Biochemist: A tyrosine on a short strand, flanked by a loop and helices, marks this site on a DUF4160 domain-containing protein from Cyanophyceae. Our binder is an antibody Fv, numbered sequentially along each chain.

Target: MPTILYIRGWRLFFYSNEGTEPIHIHAQKAEKDCKYWLNVASYEIQEAYSYNMSGKDTREVRKIILQNFDDIVEEWERVFGGQ

Starting binder: VH: QVQLVQSGAEVKKPGSSVKVSCKASGGTFDGYIVGWVRQAPGQGLEWVGSVLPDLDMTNYARKFQGRVTITADKSSNIAYMELTSLRFEDTAVYYCARSAARIFSPPPPPSLSEMDVWGQGTTVTVSS VL: QSALTQPPSASGSPGQSVTISCTGTYNKFGFYRYVSWYQQHAGKVPKLMIFENSKRPSGVPDRFSGSKSGNTASLTVSGLQAEDEADYYCSSLDGSPLNKVFGGGTKLTVL

Predicted starting complex, target first:
Amino acid sequence: MPTILYIRGWRLFFYSNEGTEPIHIHAQKAEKDCKYWLNVASYEIQEAYSYNMSGKDTREVRKIILQNFDDIVEEWERVFGGQ
Amino acid sequence: QVQLVQSGAEVKKPGSSVKVSCKASGGTFDGYIVGWVRQAPGQGLEWVGSVLPDLDMTNYARKFQGRVTITADKSSNIAYMELTSLRFEDTAVYYCARSAARIFSPPPPPSLSEMDVWGQGTTVTVSS
Amino acid sequence: QSALTQPPSASGSPGQSVTISCTGTYNKFGFYRYVSWYQQHAGKVPKLMIFENSKRPSGVPDRFSGSKSGNTASLTVSGLQAEDEADYYCSSLDGSPLNKVFGGGTKLTVL
């Protein structure tokens, strides 16, 4: 599981066995866990699921993902894009 | 339907600053992107910057970086654009616009790039 | 920021079709970006005509259509009417949902 980013206690990462899924990112902090789909054509994100996330947690994670959108896409392509 | 109402025209001297307001009426900025676009006389549309108030995120076009500040107050539904160190070439109509959809609406909304609600524009004239 | 390039002008007679191009639609990863199109009559505020390359907001007539091919998006105006005389801008995002770019605009003249 390569860690992409570690920001404000959030670990952003991919599972190595999910490279056939649409581009996404997992984020974890302690018992908090979520997954977001990235739409590269629109630069939008969509929650796939969340667990044990407050409204504040959700806003923080969404901000981190959007601020690092291109880095996440670049790393996805490096890991799963057959580079 | 939501309407965006901007503050009135301004005449400013070079080196001064201007702060333009944009109020949402019959709607909200909550969950939306608010953008600012300018148009100098006889010229095309030019992106100045935007804010996503829910996440306290801003982005400014490179040519305005360091001279522009864009803010929004969700509770009052007013967005602001402040441009400092004004120059003659900053003479333009400044529009605010709101994204067509909320950023996290289920099911996924249309692209956040489309601005379907526009303010009436605020003419800023920079002259000596 | 990634540039979007439009021809400065286009023209057609009433009833004809005109296509306006917008080049530079790939992002740095080679993915297509969604393109919007805006219509602006002289002295008026811009109006969204096309979003997500080809979709029309409610109230936009179906004679306005959008498409993409390669690095180019296109707006086609069919059945030209005098009221279609306006400036047309393509737009897309660059690296962030908060970072919008516009093409230089195309002045459409109806002869």
């Amino acid at each position: 599981m390569p860690t992409i980013l570690y920001i404000r206690g959030w670990r952003l990462f991919f599972y190595s066995n999910e490279g056939t899924e649409p581009i996404h990112i997992h984020a974890q902090k302690a018992e908090k866990d979520c997954k977001y789909w990235l739409n590269v054509a629109s630069y939008e994100i969509q929650e796939a699921y969340s667990y044990n996330m407050s409204g504040k947690d959700t806003r923080e994670v969404r901000k981190i993902i959007l601020q690092n959108f291109d880095d996440i896409v670049e790393e996805w392509e490096r890991v799963f894009g057959g580079q | 339907q939501v309407q965006l109402v901007q503050s009135g025209a301004e005449v400013k001297k070079p080196g001064s600053s201007v702060k333009v307001s944009c109020k949402a009426s019959g709607g909200t900025f909550d969950g939306y992107i608010v953008g600012w676009v300018r148009q100098a006389p006889g010229q095309g549309l030019e992106w100045v910057g935007s804010v996503l108030p829910d996440l306290d995120m801003t982005n400014y076009a490179r040519k305005f970086q360091g001279r522009v500040t864009i803010t929004a107050d969700k509770s009052s539904n007013i967005a602001y654009m402040e441009l400092t160190s004004l120059r003659f070439e900053d003479t333009a109509v400044y529009y605010c616009a709101r994204s067509a959809a909320r950023i996290f609406s289920p099911p996924p909304p249309p692209s956040l790039s489309e601005m379907d609600v526009w303010g009436q524009g605020t003419t800023v004239t920079v002259s000596s | 920021q990634s540039a979007l390039t439009q021809p400065p002008s286009a023209s057609g007679s009433p009833g004809q079709s005109v296509t306006i191009s917008c080049t530079g639609t790939y992002n740095k990863f080679g993915f297509y970006r969604y393109v919007s199109w805006y219509q602006q009559h002289a002295g008026k505020v811009p109006k969204l005509m096309i979003f997500e390359n080809s979709k029309r907001p409610s109230g936009v007539p179906d004679r306005f259509s959008g498409s993409k091919s390669g690095n180019t998006a296109s707006l086609t105006v069919s059945g030209l009417q005098a009221e279609d005389e306006a400036d047309y801008y393509c737009s897309s995002l660059d690296g962030s949902p908060l970072n919008k770019v516009f093409g230089g605009g195309t002045k459409l003249t109806v002869l």

Structural biologist: All structures and binding outcomes here are computed, not measured. The starting design is our reference until another outranks it.

Biochemist: Take isoleucine in place of heavy-chain Leu112 and proline in place of light-chain Gly95. Better, worse or a tie?

Structural biologist: Far worse, by prediction. The isoleucine keeps leucine's contacts with target Glu44, but proline loses glycine's backbone hydrogen bond to target Tyr43. Lacking an amide hydrogen, proline is the likelier culprit, though neither swap is isolated.

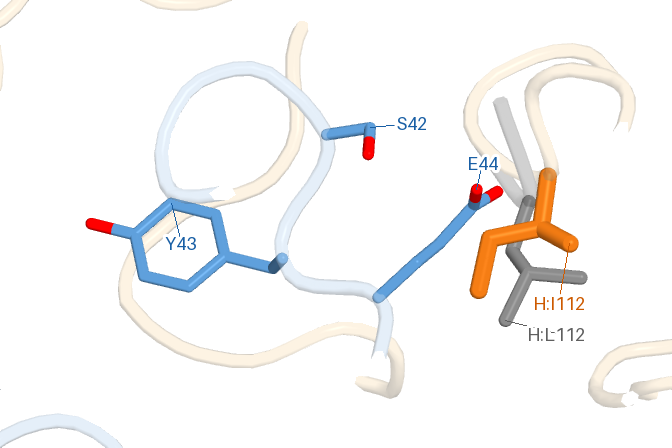
Isoleucine in place of heavy-chain Leu112 near target Tyr43 and Glu44, with the old side chain gray, the new orange and target residues blue. Throughout, dashed lines are the polar contacts of just the one model drawn; a bond that most other predictions lack is treated as absent in the text.

Biochemist: Do leucine in place of heavy-chain Phe104 and valine in place of light-chain Phe29 make binding less effective?

Structural biologist: Yes, much less, in the model, and no reliable pose emerges. Phe104 rests on target Ile45, Arg62 and Leu66, and Phe29 on target Asp70, Val73 and Glu74. Smaller side chains may not span those surfaces.

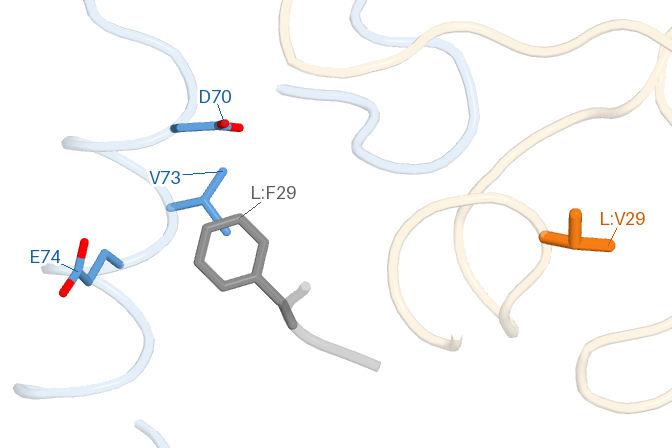
Valine in place of light-chain Phe29, overlaid on the reference pose beside target Asp70, Val73 and Glu74.

Biochemist: Is lysine in place of light-chain Tyr32 likely to reinforce the interaction?

Structural biologist: No, likely left as is. The tyrosine in CDR-L1 grazes target Ala41, whereas lysine lies against target Val40 and forms a salt bridge with Glu77. Light-chain Phe31 loses those same partners, so the changes may cancel.

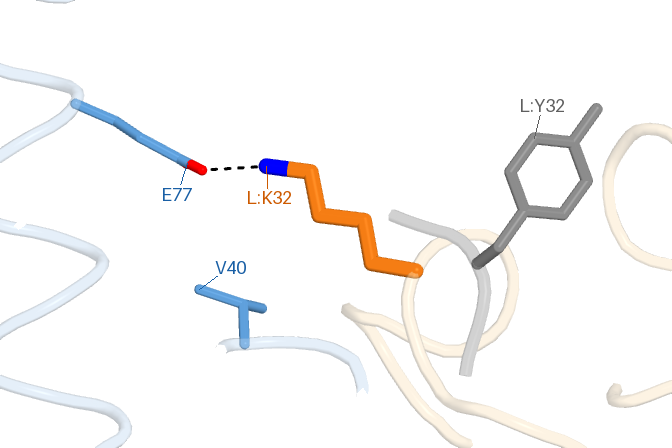
Lysine in place of light-chain Tyr32, with target Val40 and Glu77.

Biochemist: With phenylalanine in place of heavy-chain Leu52 and leucine in place of heavy-chain Pro108, is binding better, worse or the same?

Structural biologist: Predicted to be about the same. Position 52 loses its faint touch on target Leu66, and 108 leaves target Gln46 to brush Glu44. That glutamate trades heavy-chain Leu112 for a salt bridge with heavy-chain Arg102, perhaps an even exchange.

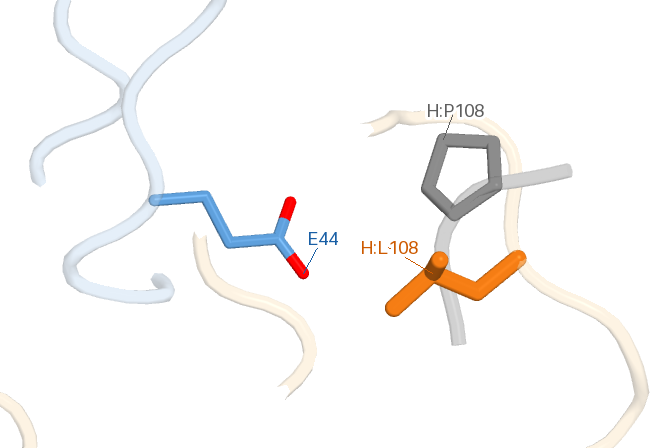
Leucine in place of heavy-chain Pro108 near target Glu44, with the old binder overlaid on the new pose.

Biochemist: How would you tag lysine in place of light-chain Tyr32 plus glutamate in place of light-chain Asp94?

Structural biologist: Better, as computed, so this becomes the reference. Lysine again meets target Val40, while light-chain Arg33 gains a hydrogen bond to target Tyr43 and a salt bridge with Asp70. Lysine alone ties, suggesting glutamate contributes, perhaps indirectly, since it only skims Tyr43, as aspartate does.

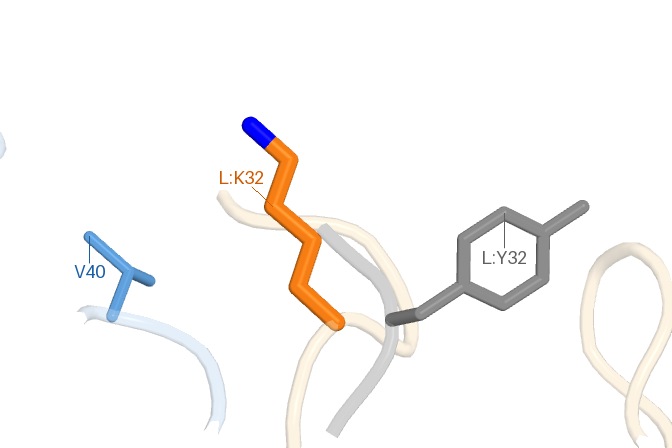
Lysine in place of light-chain Tyr32, with target Val40.

Biochemist: Is the binder less effective with asparagine in place of heavy-chain Leu112 and tryptophan in place of light-chain Arg33?

Structural biologist: Yes, the predicted drop is large. Asparagine loses leucine's packing and backbone hydrogen bond at target Glu44. Tryptophan keeps none of arginine's hold on target Val40, Tyr43 and Asp70, and light-chain Tyr34 loses its backbone bond to target Ala41. Either swap could be responsible.

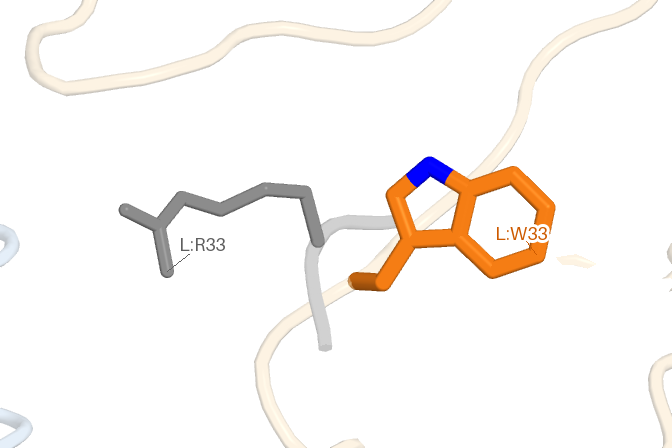
Tryptophan in place of light-chain Arg33, with the old binder overlaid on the new pose and no target residue close enough to draw.

Biochemist: Might glutamate in place of heavy-chain Phe104 and tyrosine in place of light-chain Arg33 reinforce binding?

Structural biologist: No, likely undermined severely, with no trustworthy pose. Glutamate would put charge where phenylalanine covers the target's hydrophobic Ile45 and Leu66, and tyrosine cannot reproduce arginine's salt bridge with target Asp70.

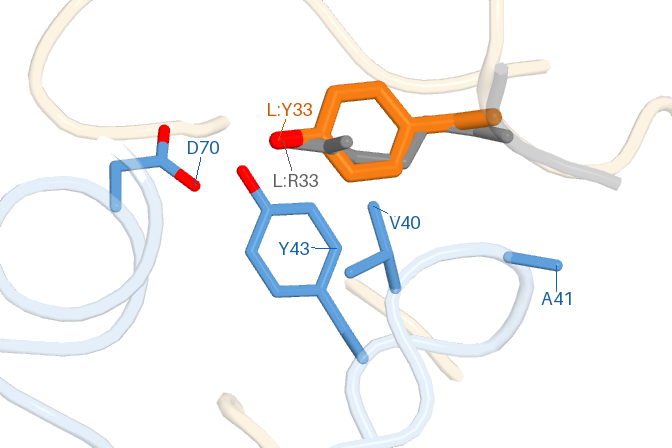
Tyrosine in place of light-chain Arg33, overlaid on the reference pose near target Val40, Tyr43 and Asp70.

Biochemist: How does glycine in place of heavy-chain Asp56, with arginine in place of light-chain Glu94, compare with the reference?

Structural biologist: It is predicted to bind far worse. Glycine keeps the backbone hydrogen bond to target Lys63, and position 94 still just brushes target Tyr43, so contacts don't explain it. A looser CDR-H2 or the charge reversal might.

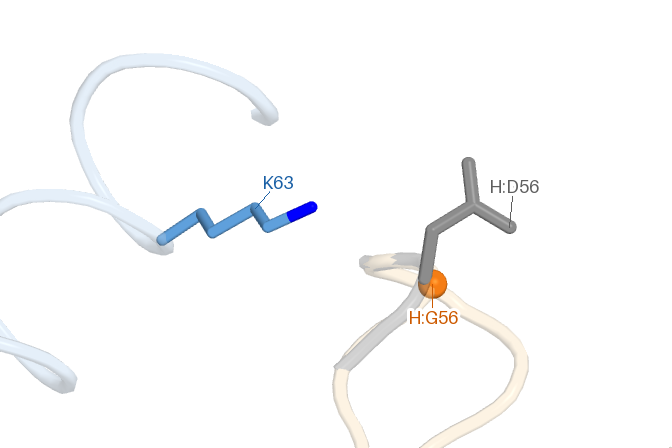
Glycine in place of heavy-chain Asp56, with target Lys63.

Biochemist: Better, worse or a tie for alanine in place of light-chain Gly30?

Structural biologist: A predicted tie. Neither residue makes lasting contact with the target, so the methyl group seems merely tolerated, although heavy-chain Pro108 picks up target Gln46.

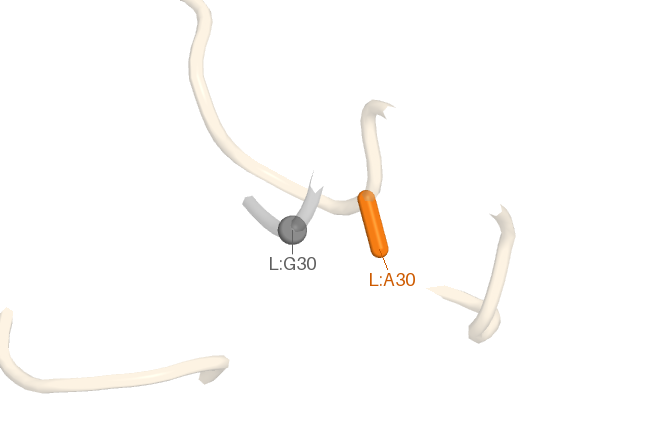
Alanine in place of light-chain Gly30, with no target residue near enough to draw.

Biochemist: Do alanine in place of light-chain Tyr34 and methionine in place of light-chain Pro97 weaken binding?

Structural biologist: Yes, in the prediction. Alanine retains the backbone bond to target Ala41 but loses tyrosine's packing on Ser42. Methionine keeps proline's contact with target Tyr43 and adds Leu66. Lost bulk or lost loop rigidity could outweigh that gain.

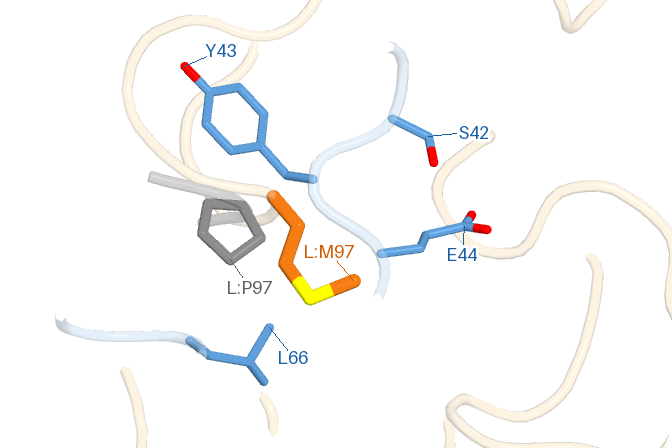
Methionine in place of light-chain Pro97, with target Tyr43 and Leu66.

Biochemist: Are alanine in place of heavy-chain Leu55 and leucine in place of light-chain Ser96 likely to strengthen the interaction?

Structural biologist: No, it is expected to suffer greatly, and the pose is uncertain. Leu55 lies along target Arg59, Arg62 and Lys63, whose long aliphatic stems alanine could scarcely cover. Ser96 makes a backbone hydrogen bond to target Tyr43, which added bulk might disturb.

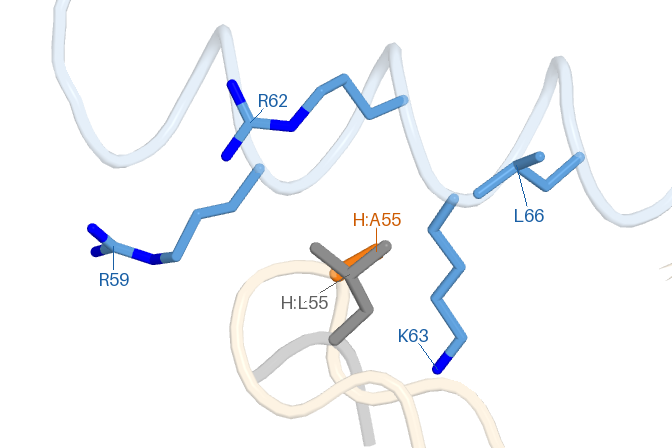
Alanine in place of heavy-chain Leu55, with target Arg59, Arg62 and Lys63.

Biochemist: Is phenylalanine in place of heavy-chain Ile103 better, worse or the same?

Structural biologist: Better in the model, and it is our new reference. Isoleucine in CDR-H3 hardly reaches target Leu66, whereas the ring settles against it, plausibly burying more hydrophobic surface. Heavy-chain Pro107 also gains target Gln46.

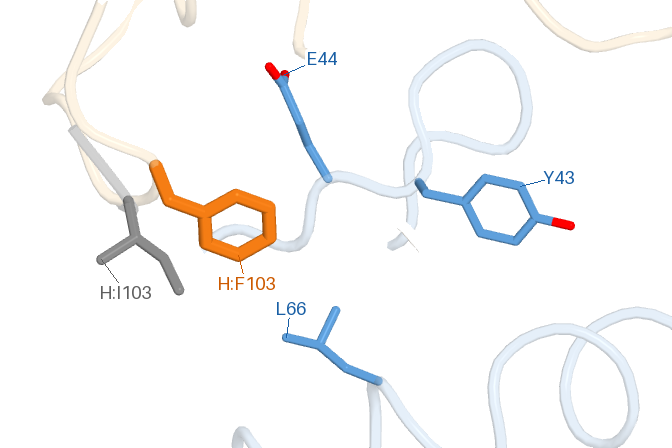
Phenylalanine in place of heavy-chain Ile103, with target Tyr43 and Leu66.

Biochemist: What tag goes to isoleucine in place of both heavy-chain Leu112 and light-chain Pro97?

Structural biologist: Better, by prediction, and both carry forward into the reference. Position 112 lets go of target Glu44, which forms a salt bridge with heavy-chain Arg102. Position 97 stays on target Tyr43 and exchanges Leu66 for Glu44, while heavy-chain Phe103 takes over target Ile45 from heavy-chain Phe104. The repacking may help, but neither swap earns sole credit.

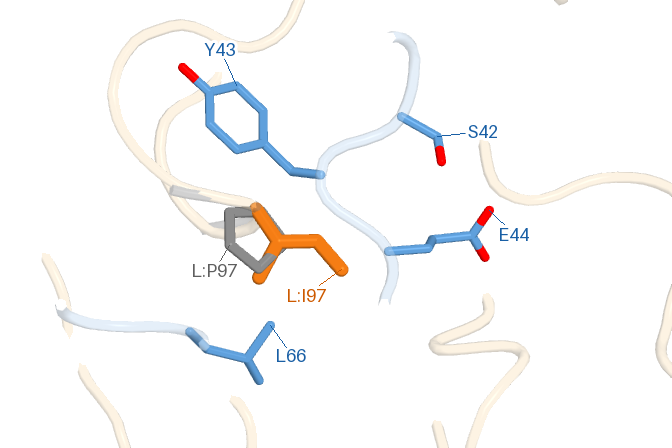
Isoleucine in place of light-chain Pro97, with target Tyr43, Glu44 and Leu66.

Biochemist: Does tyrosine in place of light-chain Arg33, on its own, make the binder less effective?

Structural biologist: Yes, computed binding falls. Arginine here packs against target Tyr43; tyrosine does too, adding a hydrogen bond to it and contact with Val40. However, light-chain Lys32 loses target Val40 and heavy-chain Met57 loses target Gln67. Positive charge may suit this acidic neighborhood better than a ring.

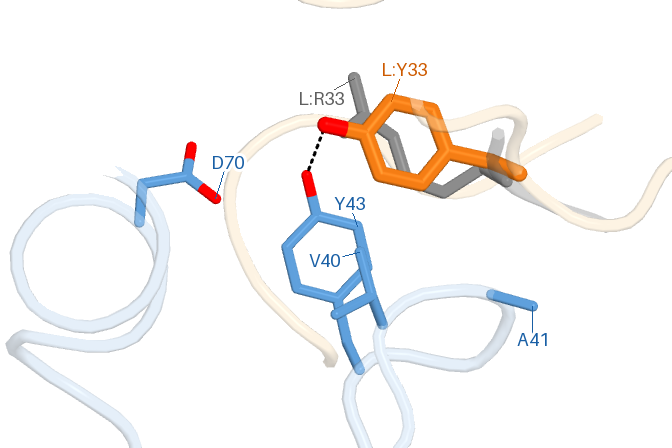
Tyrosine in place of light-chain Arg33, with target Val40, Tyr43 and Asp70.

Biochemist: Would isoleucine in place of light-chain Ser96 and threonine in place of light-chain Ile97 reinforce binding?

Structural biologist: No, likely undermined badly, without a dependable pose. Serine only grazes target Tyr43 here, while Ile97 leans on target Tyr43 and Glu44. Crowding at 96 or lost hydrophobic packing at 97 could unsettle CDR-L3.

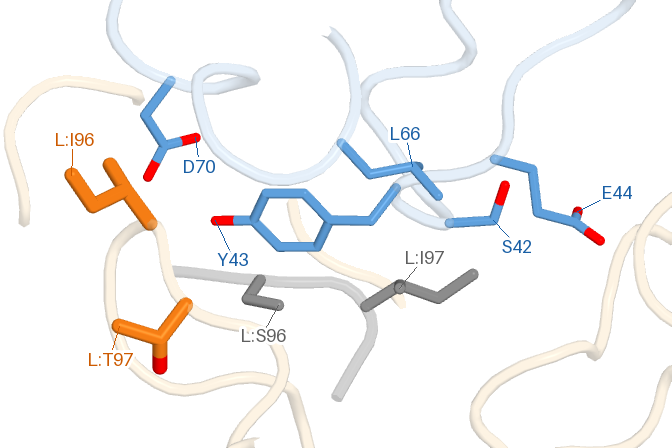
Isoleucine in place of light-chain Ser96 and threonine in place of light-chain Ile97, overlaid on the reference pose near target Tyr43 and Glu44.

Biochemist: Where does histidine in place of light-chain Gly95 stand against the reference?

Structural biologist: Worse, as modelled. The backbone hydrogen bond to target Tyr43 survives, but heavy-chain Arg102 loses its salt bridge and heavy-chain Met57 leaves target Gln67, despite new packing elsewhere. Together with the proline design, this suggests little room for a side chain.

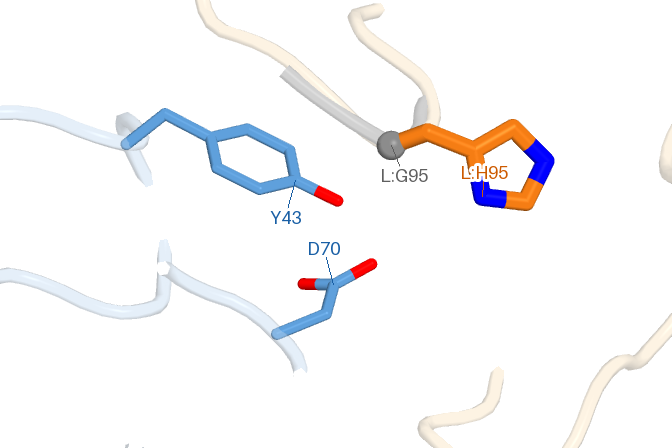
Histidine in place of light-chain Gly95, with target Tyr43 and Asp70.

Biochemist: Better, worse or a tie for arginine in place of light-chain Lys32 and aspartate in place of light-chain Tyr34?

Structural biologist: A computed tie. Arginine stays on target Val40 and adds a salt bridge with Glu77. Aspartate preserves the backbone bond to target Ala41 but loses Ser42. Gain and loss may balance.

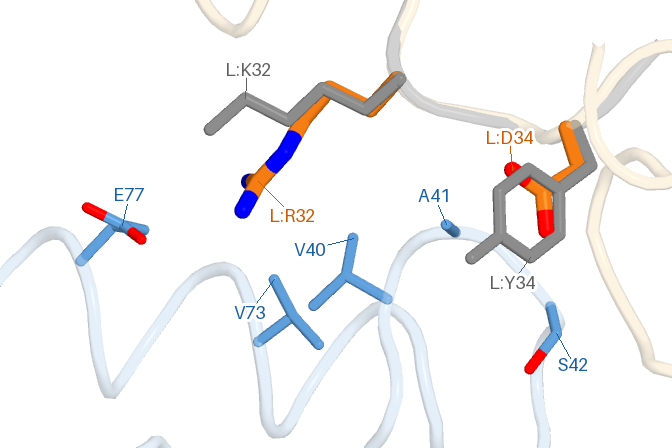
Arginine in place of light-chain Lys32 and aspartate in place of light-chain Tyr34, with target Val40, Ala41, Ser42 and Glu77.

Biochemist: Which design is best overall?

Structural biologist: The one carrying heavy-chain Phe103 and Ile112 with light-chain Lys32, Glu94 and Ile97. It is predicted to bind far better than the start, with a confidently modelled interface.

Its sequence: VH: QVQLVQSGAEVKKPGSSVKVSCKASGGTFDGYIVGWVRQAPGQGLEWVGSVLPDLDMTNYARKFQGRVTITADKSSNIAYMELTSLRFEDTAVYYCARSAARFFSPPPPPSISEMDVWGQGTTVTVSS VL: QSALTQPPSASGSPGQSVTISCTGTYNKFGFKRYVSWYQQHAGKVPKLMIFENSKRPSGVPDRFSGSKSGNTASLTVSGLQAEDEADYYCSSLEGSILNKVFGGGTKLTVL

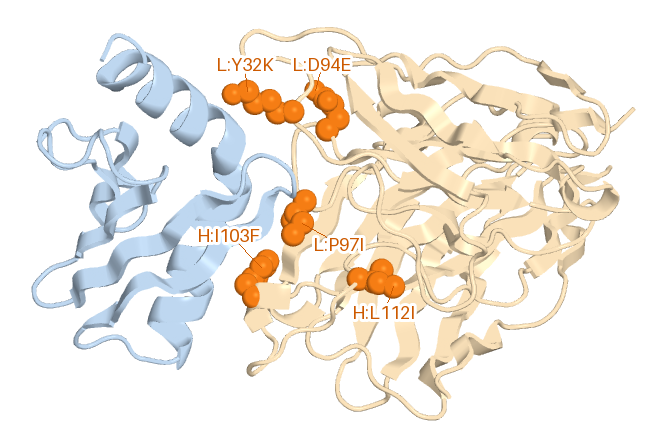
The whole final complex, with the target pale blue, the binder pale orange and side chains that differ from the start as orange spheres.

Biochemist: What does this target want from a binder?

Structural biologist: The predictions favor surrounding target Tyr43 with light-chain Arg33, Leu93 and Ile97, plus a backbone hydrogen bond from light-chain Gly95. Light-chain Tyr34 pairs backbones with target Ala41, and a long basic residue at light-chain 32 lies against target Val40.

Elsewhere they favor hydrophobic bulk: heavy-chain Phe103 on target Ile45 and Leu66, heavy-chain Leu55 and Met57 along the helix bearing target Arg62 and Lys63, and light-chain Phe29 on target Val73. Positive charges from heavy-chain Arg102 and light-chain Lys28 meet target Glu44 and Glu74, respectively.

They disfavor tyrosine at light-chain 33 and histidine at light-chain 95. On weaker evidence from paired swaps, avoid shrinking heavy-chain Leu55 or light-chain Phe29, replacing heavy-chain Phe104, enlarging light-chain Ser96, or combining glycine at heavy-chain 56 with arginine at light-chain 94.